User: The target is a pyridoxamine 5'-phosphate oxidase N-terminal domain-containing protein from Bacillales.

Target sequence: MANRVEDHLTPGLYEEFLHERFVQLATVDAQSGGTNVASLSWVHAKDESTLLFAVDHRSRIIQNIEKQPLCSLSIIAGGSTYSISGNAHVVGQSSADVPVGLSIIRLDIDEVRDVMFYGAKIVTEPAFAKTYDEQAARNLDEQVMEELKKH

Starting binder: GLSKAEKQREKTLKAAEKVAKENPGFTAEQILLLAAAEAGLKKVRKSLKNQPESSMRDPEQASMLFALIFKVSLPPEDYEFYLDILDEIGERYN

Backbone model:
Amino acid sequence: MANRVEDHLTPGLYEEFLHERFVQLATVDAQSGGTNVASLSWVHAKDESTLLFAVDHRSRIIQNIEKQPLCSLSIIAGGSTYSISGNAHVVGQSSADVPVGLSIIRLDIDEVRDVMFYGAKIVTEPAFAKTYDEQAARNLDEQVMEELKKH
Amino acid sequence: GLSKAEKQREKTLKAAEKVAKENPGFTAEQILLLAAAEAGLKKVRKSLKNQPESSMRDPEQASMLFALIFKVSLPPEDYEFYLDILDEIGERYN
């Protein structure tokens, strides 16, 4: 039986996080204590124990993780769905060269769990498209991903 | 005004007046996003047509969307043009 729980990214998941990926992040709402879920794509694996991601410096995510750093990030990949849990902290801000103000957040991974329900597999992964100028989006994505790699 | 830029500014501000009246409580950025969808330059209007309308009605999403369409996507002089309009909208409608 395959191991459904690890304390680090598998080689396959690590490779998925070398490029921009559609993911969802669950945090504890700083005000209500309930769950918030946000989608993001600017995410990168520094190593098998560390994800870095960028959010708007004004994002609710920042106040949520400042109050409760425990969070979970979900990715649909490898024919399955994974929950990646750990502690998140702001580690920096985007440089002046990046035209939007972003906070850089590090997730220190405690658990990677295959959460696919039994008897099924994912046959089609989500795709998304940027809705503003295509070349400007490509340029911004490259800048942000480079910012993540520096941390 | 006589210049193309002055005509575009007046058109955008006229649309902003309508938007502000129809949407009490909108921020200056929300007002400009909707006004530019009506009266903006061709490239700006095209980008705004691609957006889910809900993004323009939430002030936090509208703020990021403003940055992506105007600051990220436009040459600096065109961005400055819309920043000047944003300041005027803020003065008129807070």

Model: All structures and binding outcomes here are computed predictions, not experimental measurements.

User: The first candidate has Leu68→Pro and Val72→Ile, both in binder helix 5. How does it fare?

Model: The pair is predicted to be very harmful. In the starting binder, Leu68 rests against the target's Tyr132, and Val72 against its Pro99, Ala136 and Leu140. After the swaps, the binder cannot be placed reliably. Proline may disrupt the helix, though its effect is not separated from the isoleucine's. The starting design remains the current lead.

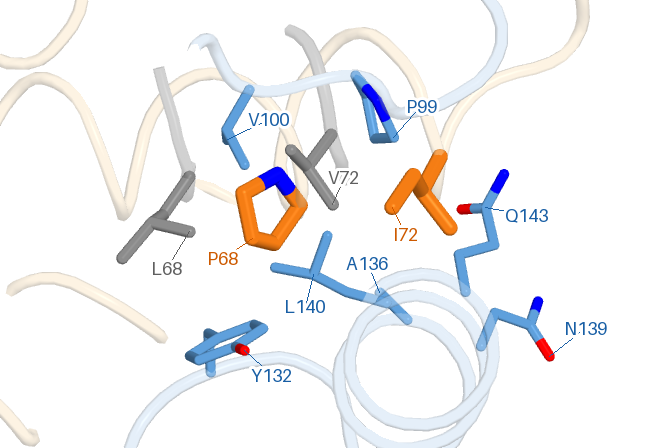
Binder swaps Leu68→Pro and Val72→Ile, with old side chains gray, new ones orange, and target residues including Pro99, Tyr132 and Leu140 blue. Dashes in these pictures mark polar contacts in a single prediction; the description keeps to bonds found in a majority of the models.

User: What about Ser63→Ala with Met64→Phe, in the same helix?

Model: The calculation favors this candidate, which becomes the current lead. Met64 touches the target's Asp56 and Val100, and Phe64 keeps both while also reaching Trp42 and Leu102. Ala63 gives up serine's hydrogen bond to target Arg58 and only grazes it. The aromatic ring probably fills a largely hydrophobic patch more fully, although the gain belongs to the pair.

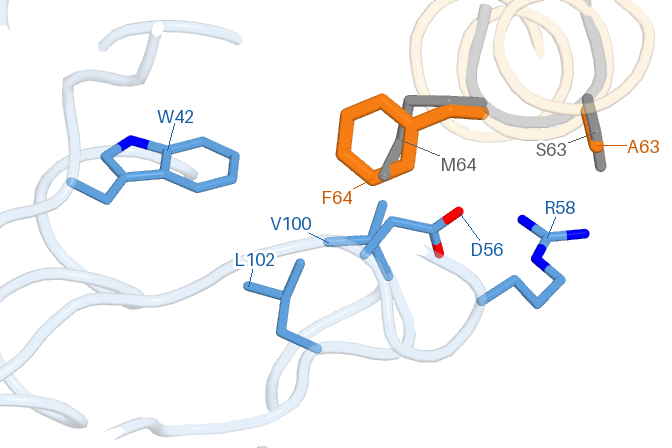
Ser63→Ala and Met64→Phe beside target Trp42, Asp56, Arg58, Val100 and Leu102.

User: What happens with Asn50→Tyr, in helix 3, and Phe64→Glu?

Model: These are strongly disfavored, and the current lead stands. There, Asn50 sits against target Thr131 and hydrogen-bonds to its backbone, while Phe64 covers the hydrophobic patch. The candidate has no dependable predicted arrangement, so its contacts are unknown. A carboxylate among nonpolar residues and beside the target's Asp56 is a plausible cause, but tyrosine could contribute.

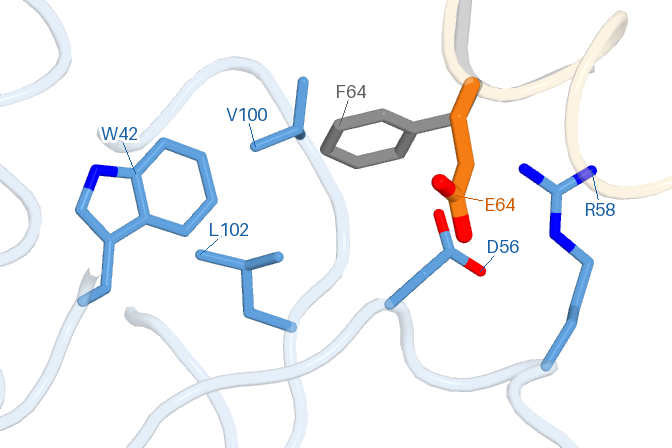
Phe64→Glu with target Trp42, Asp56, Val100 and Leu102.

User: And Asn50→His with Gln51→Met, in the adjoining loop?

Model: Together they are predicted to be harmful, so neither is kept. Asn50 and Gln51 both hydrogen-bond to the backbone of target Thr131, and Gln51 also bonds to its side chain. Histidine and methionine still lie against that threonine, but the hydrogen bonds vanish. This suggests that the spot rewards well-placed polar groups more than contact alone.

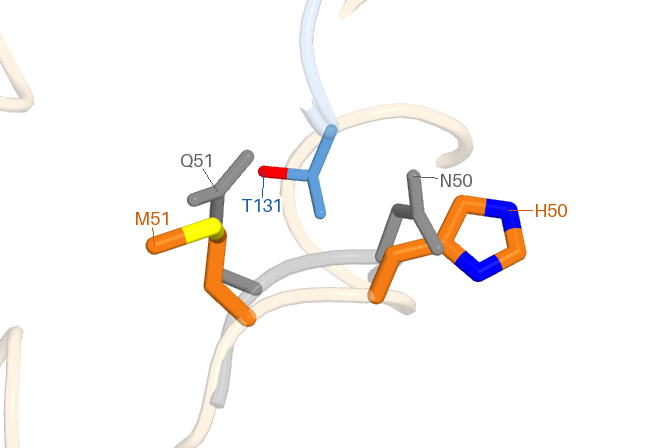
Asn50→His and Gln51→Met around target Thr131.

User: What does Ala67→Leu, in helix 5, do?

Model: It is predicted to be helpful and joins the current lead. Alanine scarcely reaches the target's Val100, whereas leucine settles against it. Elsewhere, binder Glu60 gains contact with target Ser59. As a lone swap, leucine earns the credit, probably because its longer nonpolar side chain closes a gap beside the valine.

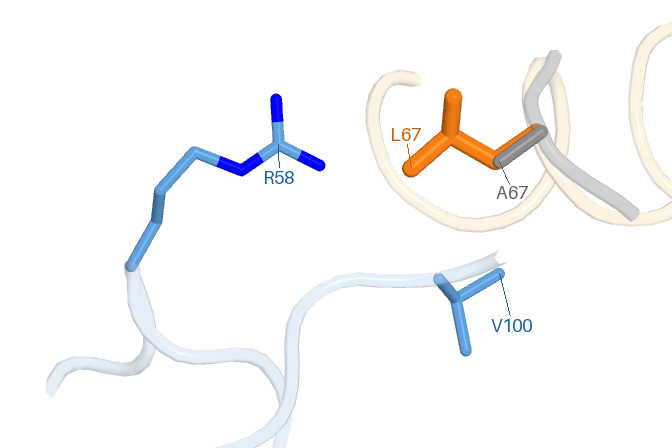
Ala67→Leu near target Arg58 and Val100.

User: How about Glu60→Asn and Phe64→Ile, also in helix 5?

Model: The calculation strongly disfavors them, and both are dropped. Glu60 touches the target's Ser59 and hydrogen-bonds to its Arg60 backbone, while Asn60 finds no lasting partner. Ile64 keeps target Asp56 but loses Trp42, Val100 and Leu102. Either loss could matter, but the contacts suggest that a hydrophobic residue at binder position 64 also needs the size and shape to span the patch.

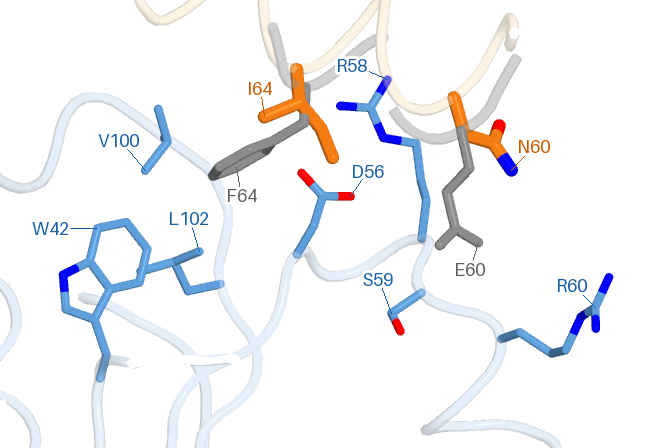
Glu60→Asn and Phe64→Ile among target Trp42, Asp56, Ser59, Arg60, Val100 and Leu102.

User: What comes of Asn50→Gly with Glu60→Asp?

Model: This candidate is disfavored, leaving the current lead unchanged. Gly50 loses the hydrogen bond to target Thr131 and hardly meets it. Asp60 only brushes the target's Asp56, in place of glutamate's contacts with Ser59 and Arg60. Both swaps shorten a side chain, so lost reach is a reasonable explanation, even with the negative charge preserved.

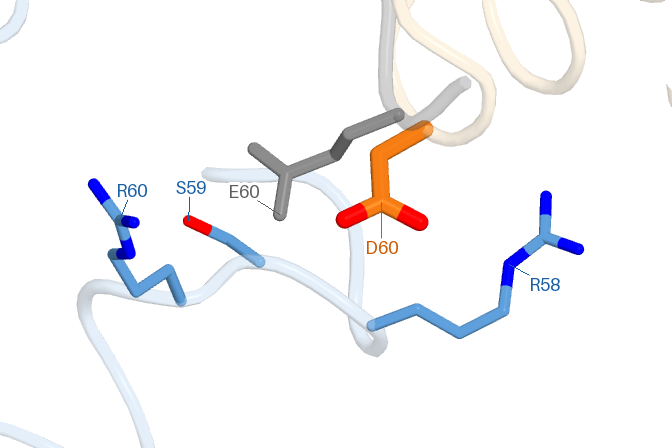
Glu60→Asp beside target Arg58, Ser59 and Arg60.

User: And Leu67→Tyr on its own?

Model: That swap is predicted to be harmful, so leucine stays. Leucine's close fit against target Val100 gives way to glancing contact with that valine and target Arg58. Tyrosine's long, flat ring and polar tip seem less suited to this site than a compact aliphatic group.

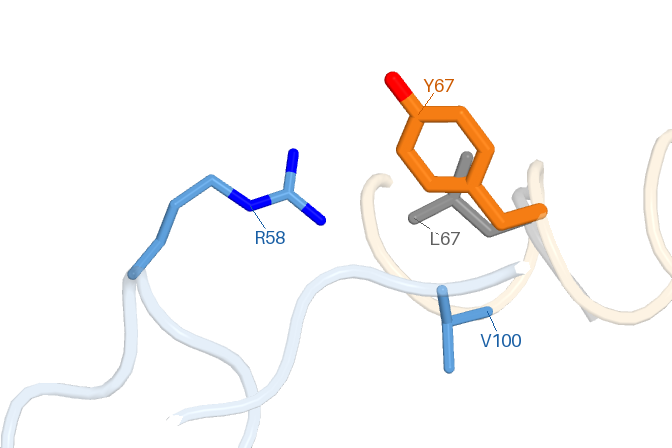
Leu67→Tyr next to target Arg58 and Val100.

User: What about Leu67→Glu?

Model: Glutamate is strongly disfavored and is not adopted. It forms a salt bridge with the target's Arg58, but leucine's contact with Val100 disappears, as does the contact between binder Glu60 and target Ser59. The new charge pair apparently cannot make up for the lost nonpolar packing.

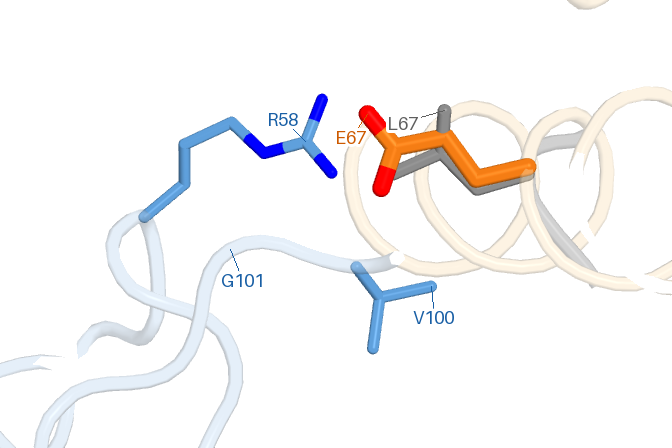
Leu67→Glu with target Arg58, Val100 and Gly101.

User: How does the neighboring swap Leu68→Ile do?

Model: It is predicted to be very harmful, and Leu68 is retained. Both isomers lie against target Tyr132, so the visible difference is elsewhere. Binder Glu60 loses the target's Ser59 and Arg60, and binder Phe64 loses target Leu102. Isoleucine branches closer to the backbone, which may shift how the whole helix sits on the target.

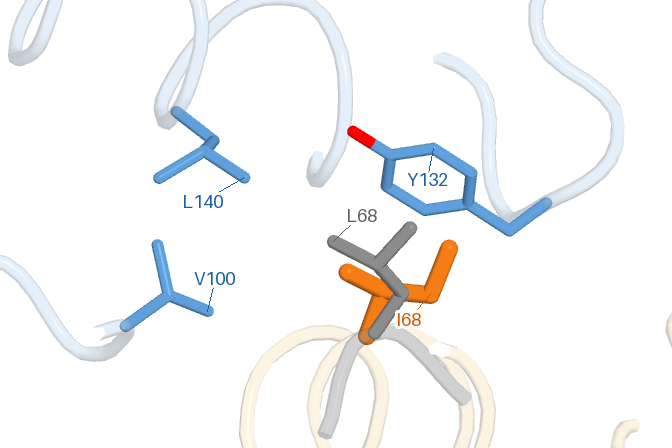
Leu68→Ile among target Val100, Tyr132 and Leu140.

User: What is the prediction for Ala63→Asp with Phe64→Arg?

Model: The pair is heavily disfavored and set aside. Where alanine only grazes target Arg58, Asp63 forms a salt bridge, and Arg64 makes another with target Asp56. However, phenylalanine's contacts with the target's Trp42, Val100 and Leu102 are gone, and binder Glu60 releases target Ser59 and Arg60. Again, matching charges appears to be a poor trade for hydrophobic coverage.

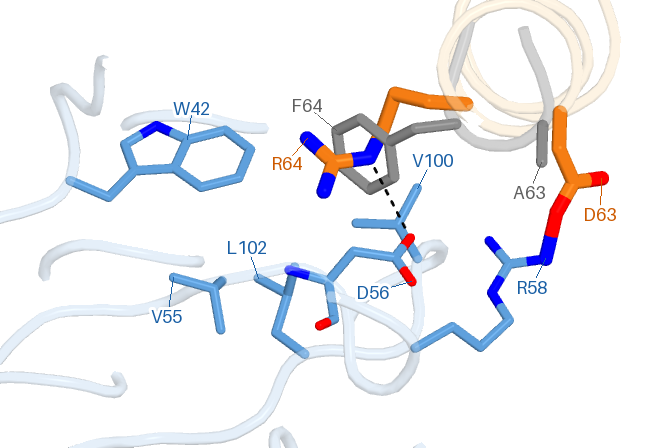
Ala63→Asp and Phe64→Arg near target Trp42, Asp56, Arg58, Val100 and Leu102.

User: What about Ser47→Met in helix 3 and Met56→Phe in helix 4?

Model: The calculation favors this pair, and both enter the current lead. Ser47 merely skims the target's Thr131, Tyr132 and Asp133, while Met47 lies against Tyr132 and Asp133. Binder Val72 also gains target Tyr132, and binder Ser73 gains a hydrogen bond to the target's Asp133 backbone. Binder position 56 has no persistent target contact before or after. Methionine's flexible reach is the more visible explanation, but an indirect contribution from Phe56 cannot be excluded.

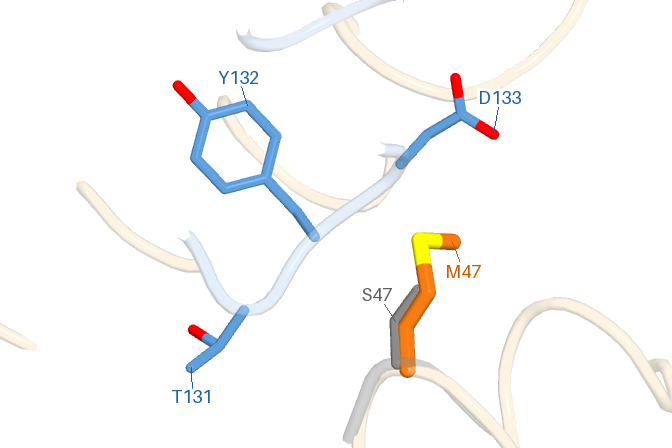
Ser47→Met alongside target Thr131, Tyr132 and Asp133.

User: And Gln8→Arg in helix 1 with Ser73→Gly in helix 5?

Model: The predicted effect is harmful, so the current lead holds. Neither residue at binder position 8 engages the target steadily. Gly73 loses serine's hydrogen bond to target Asp133, making only faint contact there and at Ala136, and binder Val72 loses target Tyr132. Glycine may also loosen the helix, though the two swaps are not assessed separately.

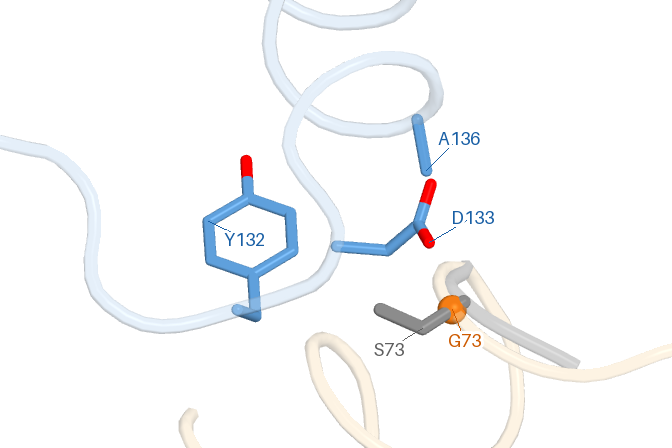
Ser73→Gly near target Tyr132, Asp133 and Ala136.

User: How do Phe64→Asp and Ser73→Arg fare?

Model: They are predicted to be very harmful, and neither is carried forward. They replace the ring covering the hydrophobic patch and the serine bonded to target Asp133, and no trustworthy placement emerges. A short, charged aspartate probably suits that patch poorly, and arginine might crowd its own site, but there are no reliable new contacts to confirm either idea.

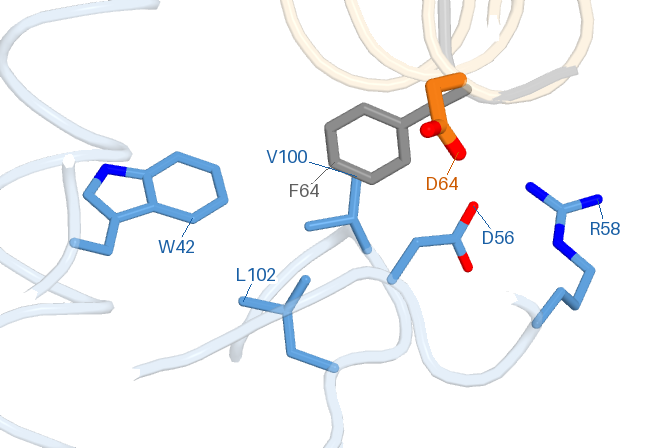
Phe64→Asp laid onto the earlier design's pose, with target Trp42, Asp56, Val100 and Leu102.

User: What happens when Glu60→Asp and Leu68→Ile are combined?

Model: The calculation strongly disfavors the combination, and it is not kept. Asp60 leans on target Arg58 instead of bonding to the Arg60 backbone. Ile68 still meets target Tyr132, but binder Met47 loses target Asp133, Phe64 loses target Leu102, and Lys71 loses its hydrogen bond to target Pro99. These scattered losses resemble those with Ile68 alone, again suggesting a shifted helix, although Asp60 may add to the damage.

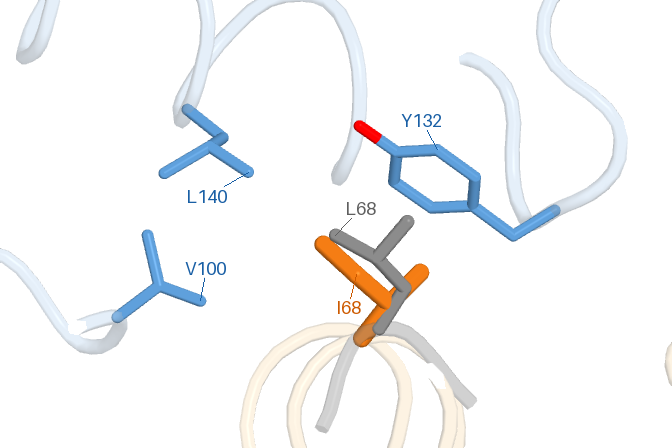
Leu68→Ile with target Val100, Tyr132 and Leu140.

User: Which design is best overall?

Model: It is the current lead, carrying Ser47→Met, Met56→Phe, Ser63→Ala, Met64→Phe and Ala67→Leu. The calculation strongly favors it over the start and models its interface with confidence.

Final binder: GLSKAEKQREKTLKAAEKVAKENPGFTAEQILLLAAAEAGLKKVRKMLKNQPESSFRDPEQAAFLFLLIFKVSLPPEDYEFYLDILDEIGERYN

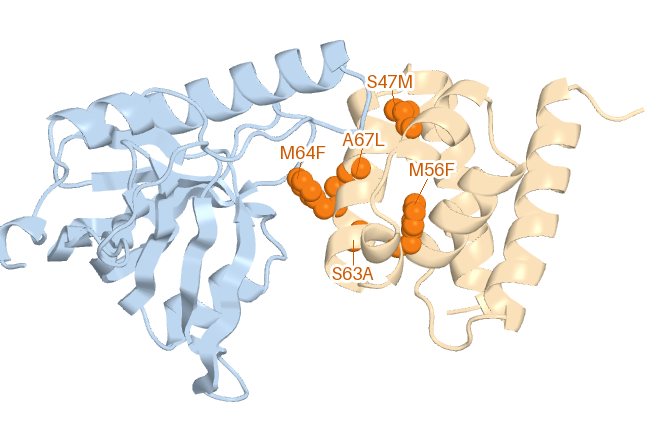
The whole final complex, with the target pale blue, the binder pale orange, and side chains that differ from the start as orange spheres.

User: What does this target want from a binder?

Model: The predictions favor a closely fitted nonpolar face on binder helix 5. That means an aromatic Phe64 across the target's Trp42, Asp56, Val100 and Leu102, Leu67 against its Val100, and Leu68 against its Tyr132. Binder Val72 extends this face to target Pro99, Tyr132, Ala136 and Leu140, while the long Met47 reaches target Tyr132 and Asp133 from helix 3. The evidence is cleanest for the leucines, where single swaps isolate the effect.

Around that face, the favored design holds the target's loop backbones with hydrogen bonds: binder Asn50 and Gln51 to target Thr131, Glu60 to target Arg60, Lys71 to target Pro99, and Ser73 to target Asp133. Binder Lys43 adds a salt bridge to target Asp133, though no swap probes it.

The predictions disfavor candidates that remove those hydrogen bonds, or that put charge at binder position 64 or 67, even when a salt bridge forms. They also go against candidates with isoleucine at 64, tyrosine at 67, and isoleucine or proline at 68, which suggests that this target is sensitive to side-chain shape as well as hydrophobicity.